# Side-chain swaps in a nanobody against 3-dehydroquinate dehydratase

The target was 3-dehydroquinate dehydratase from Actinomycetota: MNDNSILLAHGPNLNTLGTREPKIYGSTSLGEIETAVRVLGAELGLQVDTLQSNSESVLVQEVQRAKGRYDAIILNAGALTHYSFALGDALAYYGGLVVEVHMTNVYARENWRHLSVVAPHAKGSIVGFGAVGYELAVRAVKQFLSNSL

The starting nanobody, numbered sequentially along its chain, was: QVQLVESGGGLVQAGGSLRLSCAVSGRTSDIQFNGWFRQAPGKEREFVAGINVYGGGTYVADSAKGRFTISRDNAKNSVYLQMDSLKPEDTALYYCAASFIDFGKRNYKADLYDYWGQGTQVTVSS

Modelled complex:
């Protein structure tokens, strides 16, 4: 892989974005999010690869494989965020730059959404800004992959 | 696991058409990208066309542009390659491939794909 490759990863149920509860998640589809992130990434000199899975094992595997392959992961793990210690351990193994994204403000929702197994392994979290959060995540990744002087 | 089974190959005269099909089974909901590759005798496997499962686009190699069209039927978990205006140099074993990752402009690299079919032969006579 060349330098400045990043993985945009989506967890369970996010393949339904655009039709699922649009008052909560908006009407932007997963494909539209992926396209917008690729376009912005390219403008910023970032190669963006994408993954969505409803399977914990696939996400764990691909996060592990990301070590040495991707300079950063932008992750919306869906509900796995709140209970998948296996995914948390995979992120610890990856050890690289992680930006956590949620389309909704999870802290304004059900109490069980307030815990994140992703957050301890992330540089930061972007929550509650809908599809705009992905643009913010790409720009954050670009900032942190740029060398400090 | 994911299994891929190609069909629709055969012998055709130059200028003719074939439609290849790839039936995808197993953990199909996790596939992000499907590709068609081909391998002629004595050559390396080369990318022909690919399609993103979630409408993120199609990709067609320069050698096939304007002649080949890739499509996907999500309800049937099937991928199709419509090959028109066939030439003798299109003769090859055609493989269907699948990946859990859409690698964008790098989707032409065969070593990035996790799952492969056994191939279907296309032979184009002069």
């Amino acid at each position: 892989m060349n330098d400045n490759s990043i993985l945009l990863a989506h967890g369970p149920n996010l393949n339904t974005l655009g039709t699922r509860e649009p008052k909560i998640y908006g009407s932007t589809s997963l494909g539209e999010i992926e396209t917008a992130v690729r376009v912005l990434g390219a403008e910023l000199g970032l190669q963006v690869d994408t993954l969505q899975s409803n399977s914990e094992s696939v996400l764990v595997q691909e996060v592990q494989r990301a070590k040495g392959r991707y300079d950063a992961i932008i992750l919306n793990a869906g509900a796995l965020t709140h209970y998948s210690f296996a995914l948390g351990d995979a992120l610890a193994y990856y050890g690289g730059l992680v930006v956590e994204v949620h389309m909704t403000n999870v802290y304004a929702r059900e109490n069980w959404r307030h815990l994140s197994v992703v957050a301890p392994h992330a540089k930061g979290s972007i929550v509650g800004f809908g599809a705009v959060g992905y643009e913010l995540a790409v720009r954050a990744v670009k900032q942190f992959l740029s060398n400090s002087l | 696991q994911v299994q891929l089974v190609e069909s629709g190959g055969g012998l055709v005269q130059a200028g003719g058409s074939l439609r290849l099909s790839c039936a995808v089974s197993g953990r199909t909901s996790d596939i992000q990208f499907n590709g068609w590759f081909r391998q002629a005798p004595g050559k390396e496997r080369e990318f022909v066309a690919g399609i993103n499962v979630y409408g993120g686009g199609t990709y067609v190699a320069d050698s096939a542009k304007g002649r080949f069209t890739i499509s996907r039927d999500n309800a049937k978990n099937s991928v199709y390659l419509q090959m028109d205006s066939l030439k003798p140099e299109d003769t090859a074993l055609y493989y269907c491939a699948a990946s859990f990752i859409d690698f964008g402009k790098r989707n032409y690299k065969a070593d990035l794909y996790d799952y492969w079919g056994q191939g279907t032969q296309v032979t184009v006579s002069s």

All structures were computed, and every verdict on binding rests on those predicted interfaces rather than on measurement.

## D102N

In CDR3, binder Asp102 formed a salt bridge with target Arg38 and backbone hydrogen bonds to Arg38 and Thr50. Swapping it for asparagine was predicted to be helpful, and this variant became the parent sequence. Asn102 kept both backbone bonds and hydrogen-bonded to Arg38, suggesting that a neutral amide sufficed here.

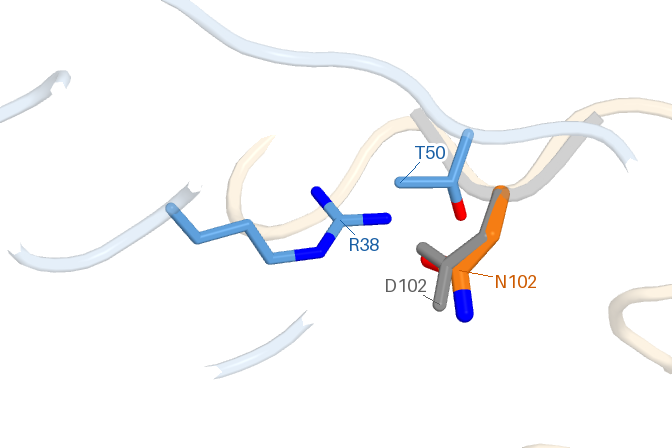
D102N beside target Arg38 and Thr50, with the old side chain gray, the new one orange and target residues blue. Each close-up shows one of several predicted models, with close polar atoms joined by dashes; the discussion ignores those that don't recur across predictions.

## F103L and K105S

Binder Phe103 rested against target Asp49, while nearby Lys105 had no stable partner. With both swapped, the modelled interaction became much stronger, and the pair was carried forward. Leu103 only grazed target Asp49 and Tyr70, Ser105 hydrogen-bonded to Gln47, and binder Ile101 gained packing against Leu7 and Leu51. Smaller side chains may have let the loop settle closer, though neither swap was tested alone.

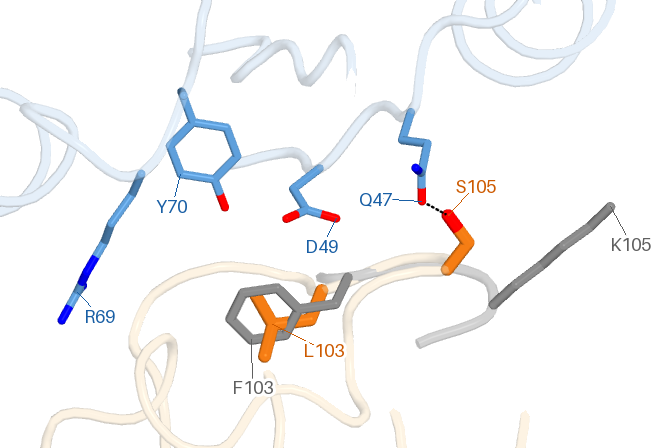
F103L and K105S with target Gln47, Asp49, Arg69 and Tyr70.

## N102D and D114Y

Binder Asn102 bonded to target Arg38 and Thr50. Asp114, late in CDR3, formed salt bridges with target Arg65 and Arg69 but lay near the like-charged Glu62. Predicted affinity was lower after these swaps, so the parent sequence stayed. Asp102 regained its salt bridge, while Tyr114 lay against Arg65 and hydrogen-bonded to Arg69. Undoing D102N may have contributed, but the two effects could not be separated.

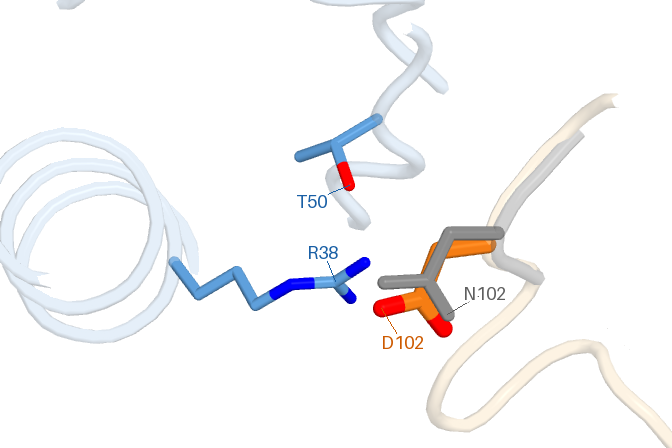
N102D with target Arg38 and Thr50.

## F100Y and L112I

Within CDR3, Phe100 leaned on target Glu62 and Leu112 on target Arg69. Adding a hydroxyl to one and shifting the branch of the other made binding far less likely, by the model. No reliable pose emerged, leaving no contacts to explain the result.

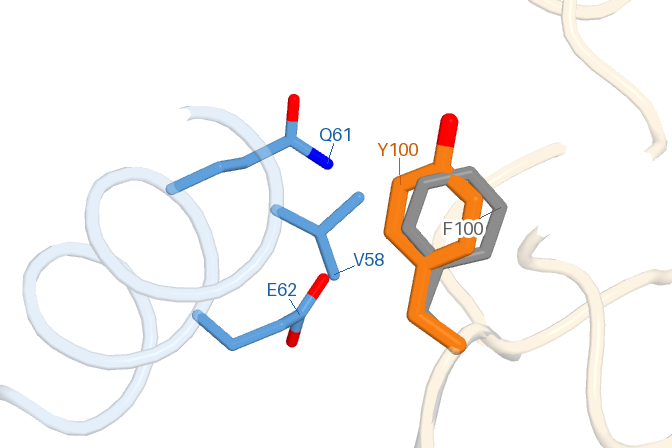
F100Y with target Val58, Gln61 and Glu62.

## N107A

CDR3 residue Asn107 had no lasting contact with the target. Its replacement by alanine was predicted to be harmful. Ala107 had no partner either, although contacts shifted elsewhere. The asparagine may have supported the loop's shape.

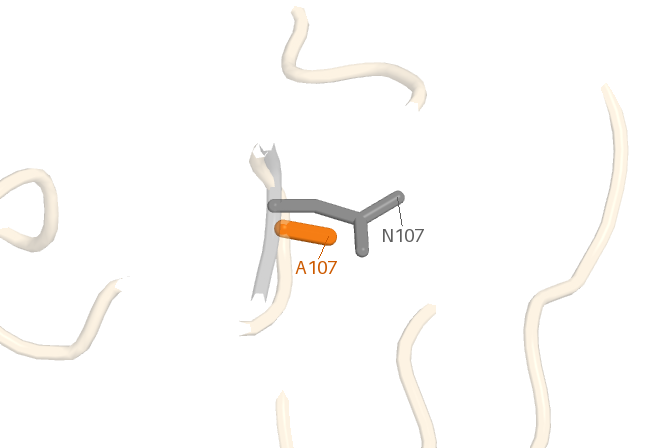
N107A, with no target residue close enough to be drawn.

## D30I and F100N

Asp30, in CDR1, sat against target Val58, and binder Phe100 against Glu62. Swapping both left the modelled interaction much weaker. Ile30 scarcely reached Val58, Asn100 hydrogen-bonded to Glu62, and binder Gly104 and Ser105 lost their bonds to Asp49 and Gln47. A polar contact perhaps could not replace the ring's packing, though either swap might have been responsible.

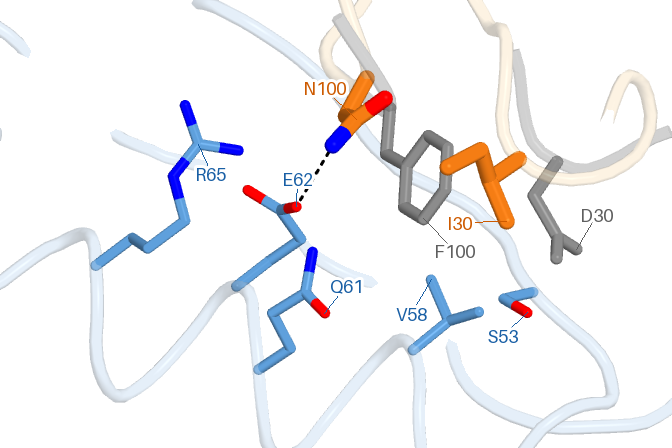
D30I and F100N with target Ser53, Val58, Gln61, Glu62 and Arg65.

## S105T and K109G

In CDR3, Ser105 hydrogen-bonded to target Gln47, and Lys109 paired with target Asp3. These swaps were predicted to be very harmful, and the model found no dependable pose. The missing charge, glycine's flexibility or threonine's extra methyl could each have mattered.

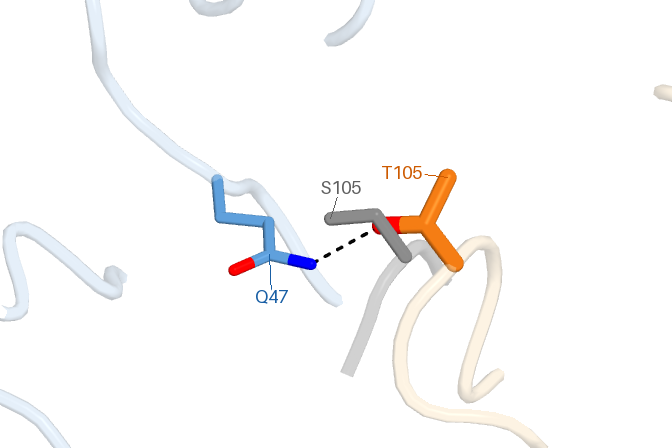
S105T with target Gln47.

## I101L

Binder Ile101 nestled among target Leu7, Asp49, Leu51 and Glu62. With its isomer leucine, predicted affinity was far lower. Leu101 touched Glu62 and Tyr70 but lost the other three partners, all on target strands. Isoleucine's branch near the backbone probably suited this patch in a way that hydrophobicity alone could not.

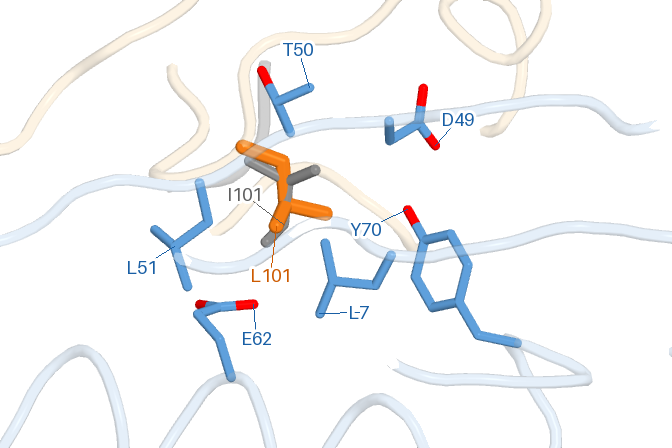
I101L with target Leu7, Asp49, Thr50, Leu51, Glu62 and Tyr70.

## F100S

This swap removed only the binder's Phe100 ring, which lay against Glu62 on a target helix. The variant was much less likely to bind, by the model, and had no credible pose. The large nonpolar side chain therefore appeared important in its own right.

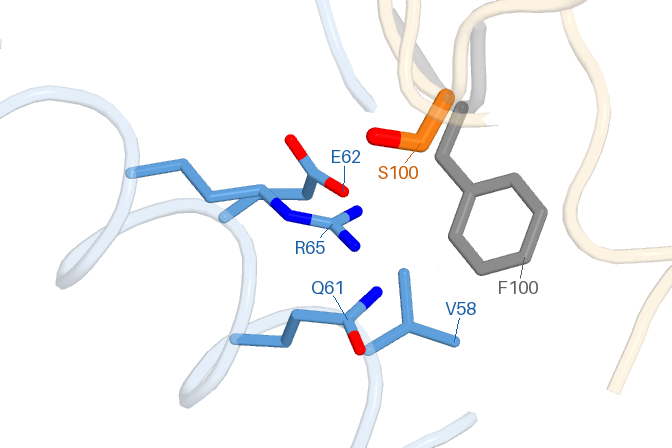
F100S laid onto the parent sequence's pose, with target Val58, Gln61, Glu62 and Arg65.

## L112W

Binder Leu112 contacted Arg69 in a target loop. Tryptophan in its place weakened the modelled interaction greatly. Trp112 touched both Arg69 and Tyr70, but binder Asn102 lost hydrogen bonds to Arg38 and Thr50. The bulky ring may have levered CDR3 out of position.

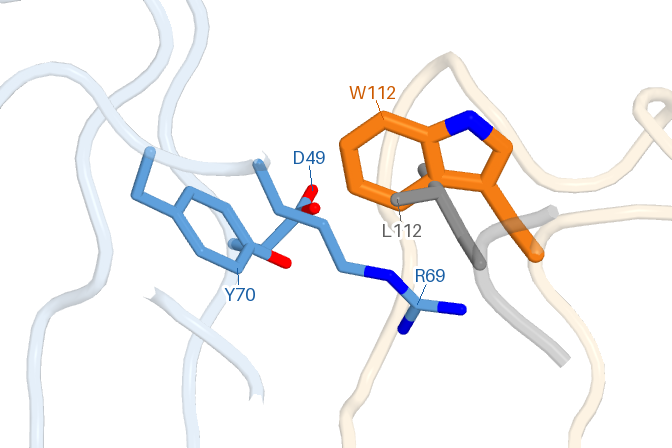
L112W with target Asp49, Arg69 and Tyr70.

## G104I and K109L

The backbone of binder Gly104 hydrogen-bonded to target Asp49, while Lys109 formed a salt bridge with Asp3. Making both hydrophobic lowered predicted affinity sharply. Ile104 kept the backbone bond and pressed against target Arg38, binder Asn102 lost bonds to Arg38 and Thr50, and Leu109 found no partner. Crowding, the lost charge or both may have been the cause.

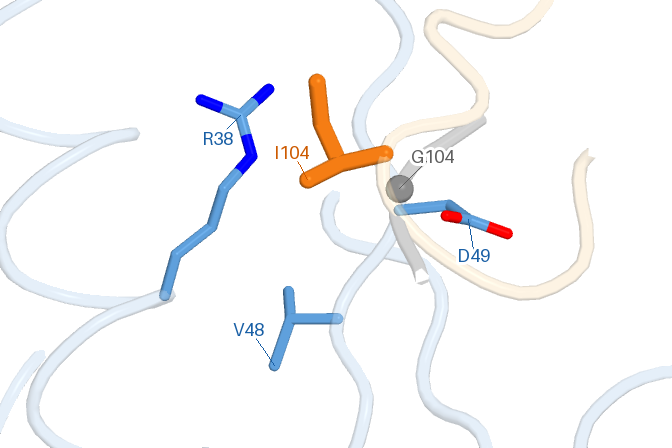
G104I with target Arg38, Val48 and Asp49.

## G104P

Here binder Gly104, bonded through its backbone to target Asp49, was swapped alone. Proline was predicted to be harmful. Pro104 touched Arg38 and Asp49 but, lacking an amide hydrogen, lost the bond. As with Ile104, binder Asn102 lost its backbone bond to Arg38, suggesting little room for a side chain at 104.

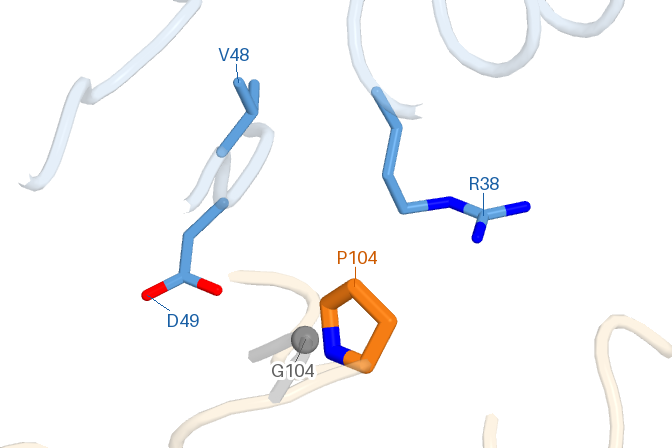
G104P with target Arg38, Val48 and Asp49.

## R106Y and L112M

CDR3 residue Arg106 paired with target Asp3, lay along Ser5 and Gln47, and hydrogen-bonded to the backbone of Arg69, the residue that binder Leu112 touched. By the model, the double swap was far less likely to bind, and no trustworthy pose was found. Tyrosine could not supply arginine's charge, a plausible cost, but methionine's share remained unknown.

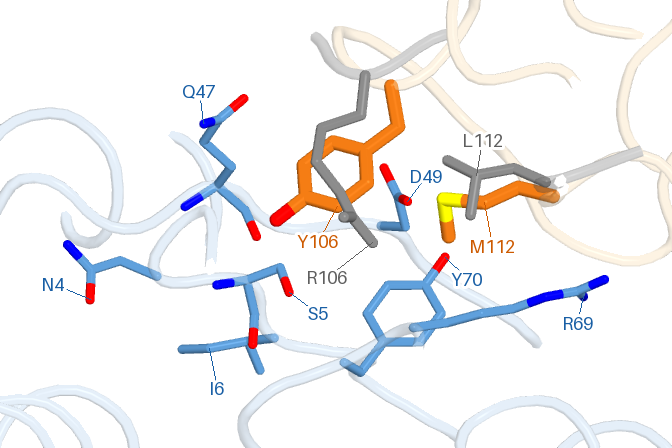
R106Y and L112M laid onto the parent sequence's pose, with target Asn4, Ser5, Ile6, Gln47, Asp49, Arg69 and Tyr70.

## F100R

This swap put a positive charge where binder Phe100 met the acidic target Glu62. The modelled interaction became much weaker. Arg100 did form a salt bridge with Glu62, but it also approached target Arg65, and binder Asp111 and Leu112 lost contacts with Arg69. Every replacement tried at 100 was more polar than phenylalanine, suggesting a preference for a nonpolar ring.

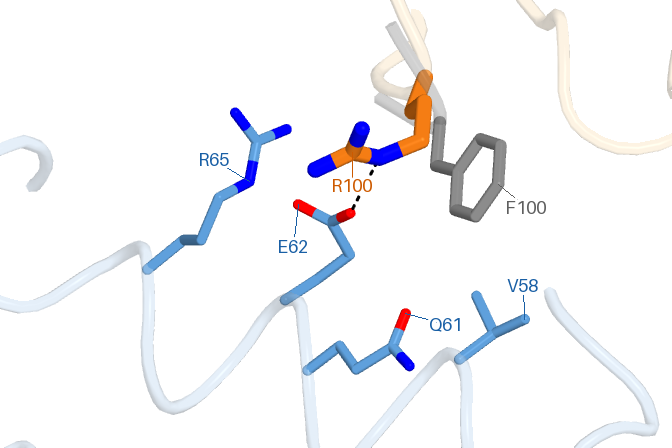
F100R with target Val58, Gln61, Glu62 and Arg65.

## R27E and D30S

In CDR1, Arg27 hydrogen-bonded to target Ser57, and Asp30 touched Val58. Predicted affinity fell steeply with both swapped. Glu27 and Ser30 kept those contacts, and Ser30 added a bond to Ser53, so the local contacts did not explain the decline. Farther away, binder Asn102 and Gly104 each lost a hydrogen bond.

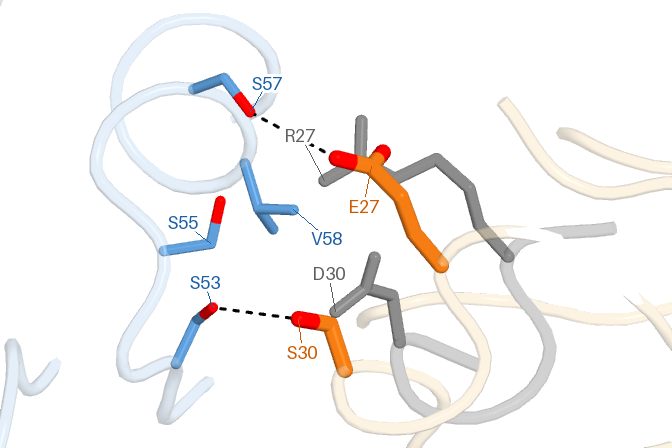
R27E and D30S with target Ser53, Ser55, Ser57 and Val58.

## D114A

Binder Asp114 bridged to target Arg65 and Arg69 while sitting close to Glu62. Trimming it to alanine was predicted to be helpful, and the swap was kept. Ala114 still touched Arg65, and the backbone of binder Asp111 gained a bond to that arginine. Relief from Glu62 repulsion may have outweighed the lost salt bridges. Tyrosine had also removed the charge, but it was bulkier and came with N102D.

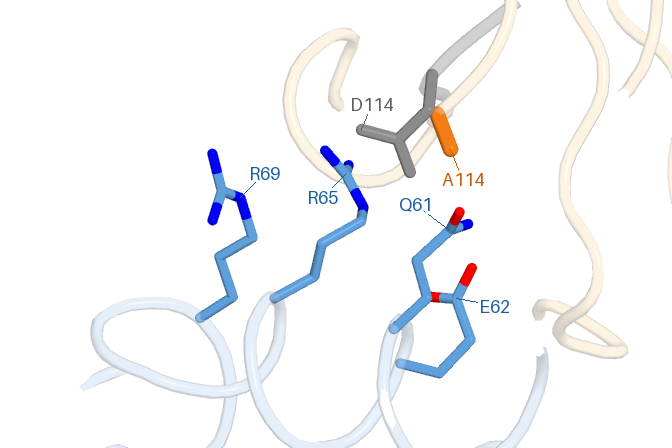
D114A with target Gln61, Glu62, Arg65 and Arg69.

## The resulting design

The best design combined D102N, F103L, K105S and D114A. Its interface was confidently modelled, and its predicted affinity was far higher than at the start.

Its sequence was: QVQLVESGGGLVQAGGSLRLSCAVSGRTSDIQFNGWFRQAPGKEREFVAGINVYGGGTYVADSAKGRFTISRDNAKNSVYLQMDSLKPEDTALYYCAASFINLGSRNYKADLYAYWGQGTQVTVSS

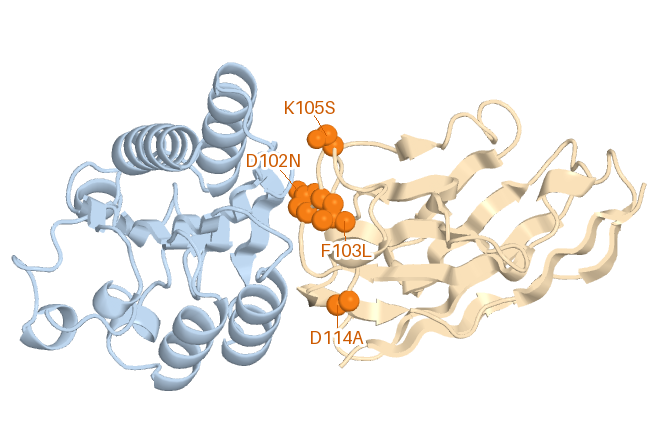
The final complex, with the target pale blue, the binder pale orange and side chains that differ from the start as orange spheres.

## What the predictions favored

CDR3 carried most of the interface. The predictions favored binder Phe100 against target Val58 and Glu62, and the branched Ile101 against Leu7, Asp49, Glu62 and Tyr70. Neutral Asn102 and unhindered Gly104 supplied backbone bonds to Arg38, Thr50 and Asp49. Leu103 and Ser105 were favored as a pair, with the serine bonding to Gln47. A moderately sized Leu112 suited target Arg69 and Tyr70, and a small, uncharged Ala114 suited Arg65.

The predictions also supported keeping binder Arg106 and Lys109 opposite target Asp3, and Arg27 and Asp30 near Val58, though these were changed only in double swaps. They disfavored polar residues at binder position 100, leucine at 101, side chains at 104, alanine at 107, tryptophan at 112 and aspartate at 114. On this target, fit and backbone bonding often appeared to matter more than an extra salt bridge.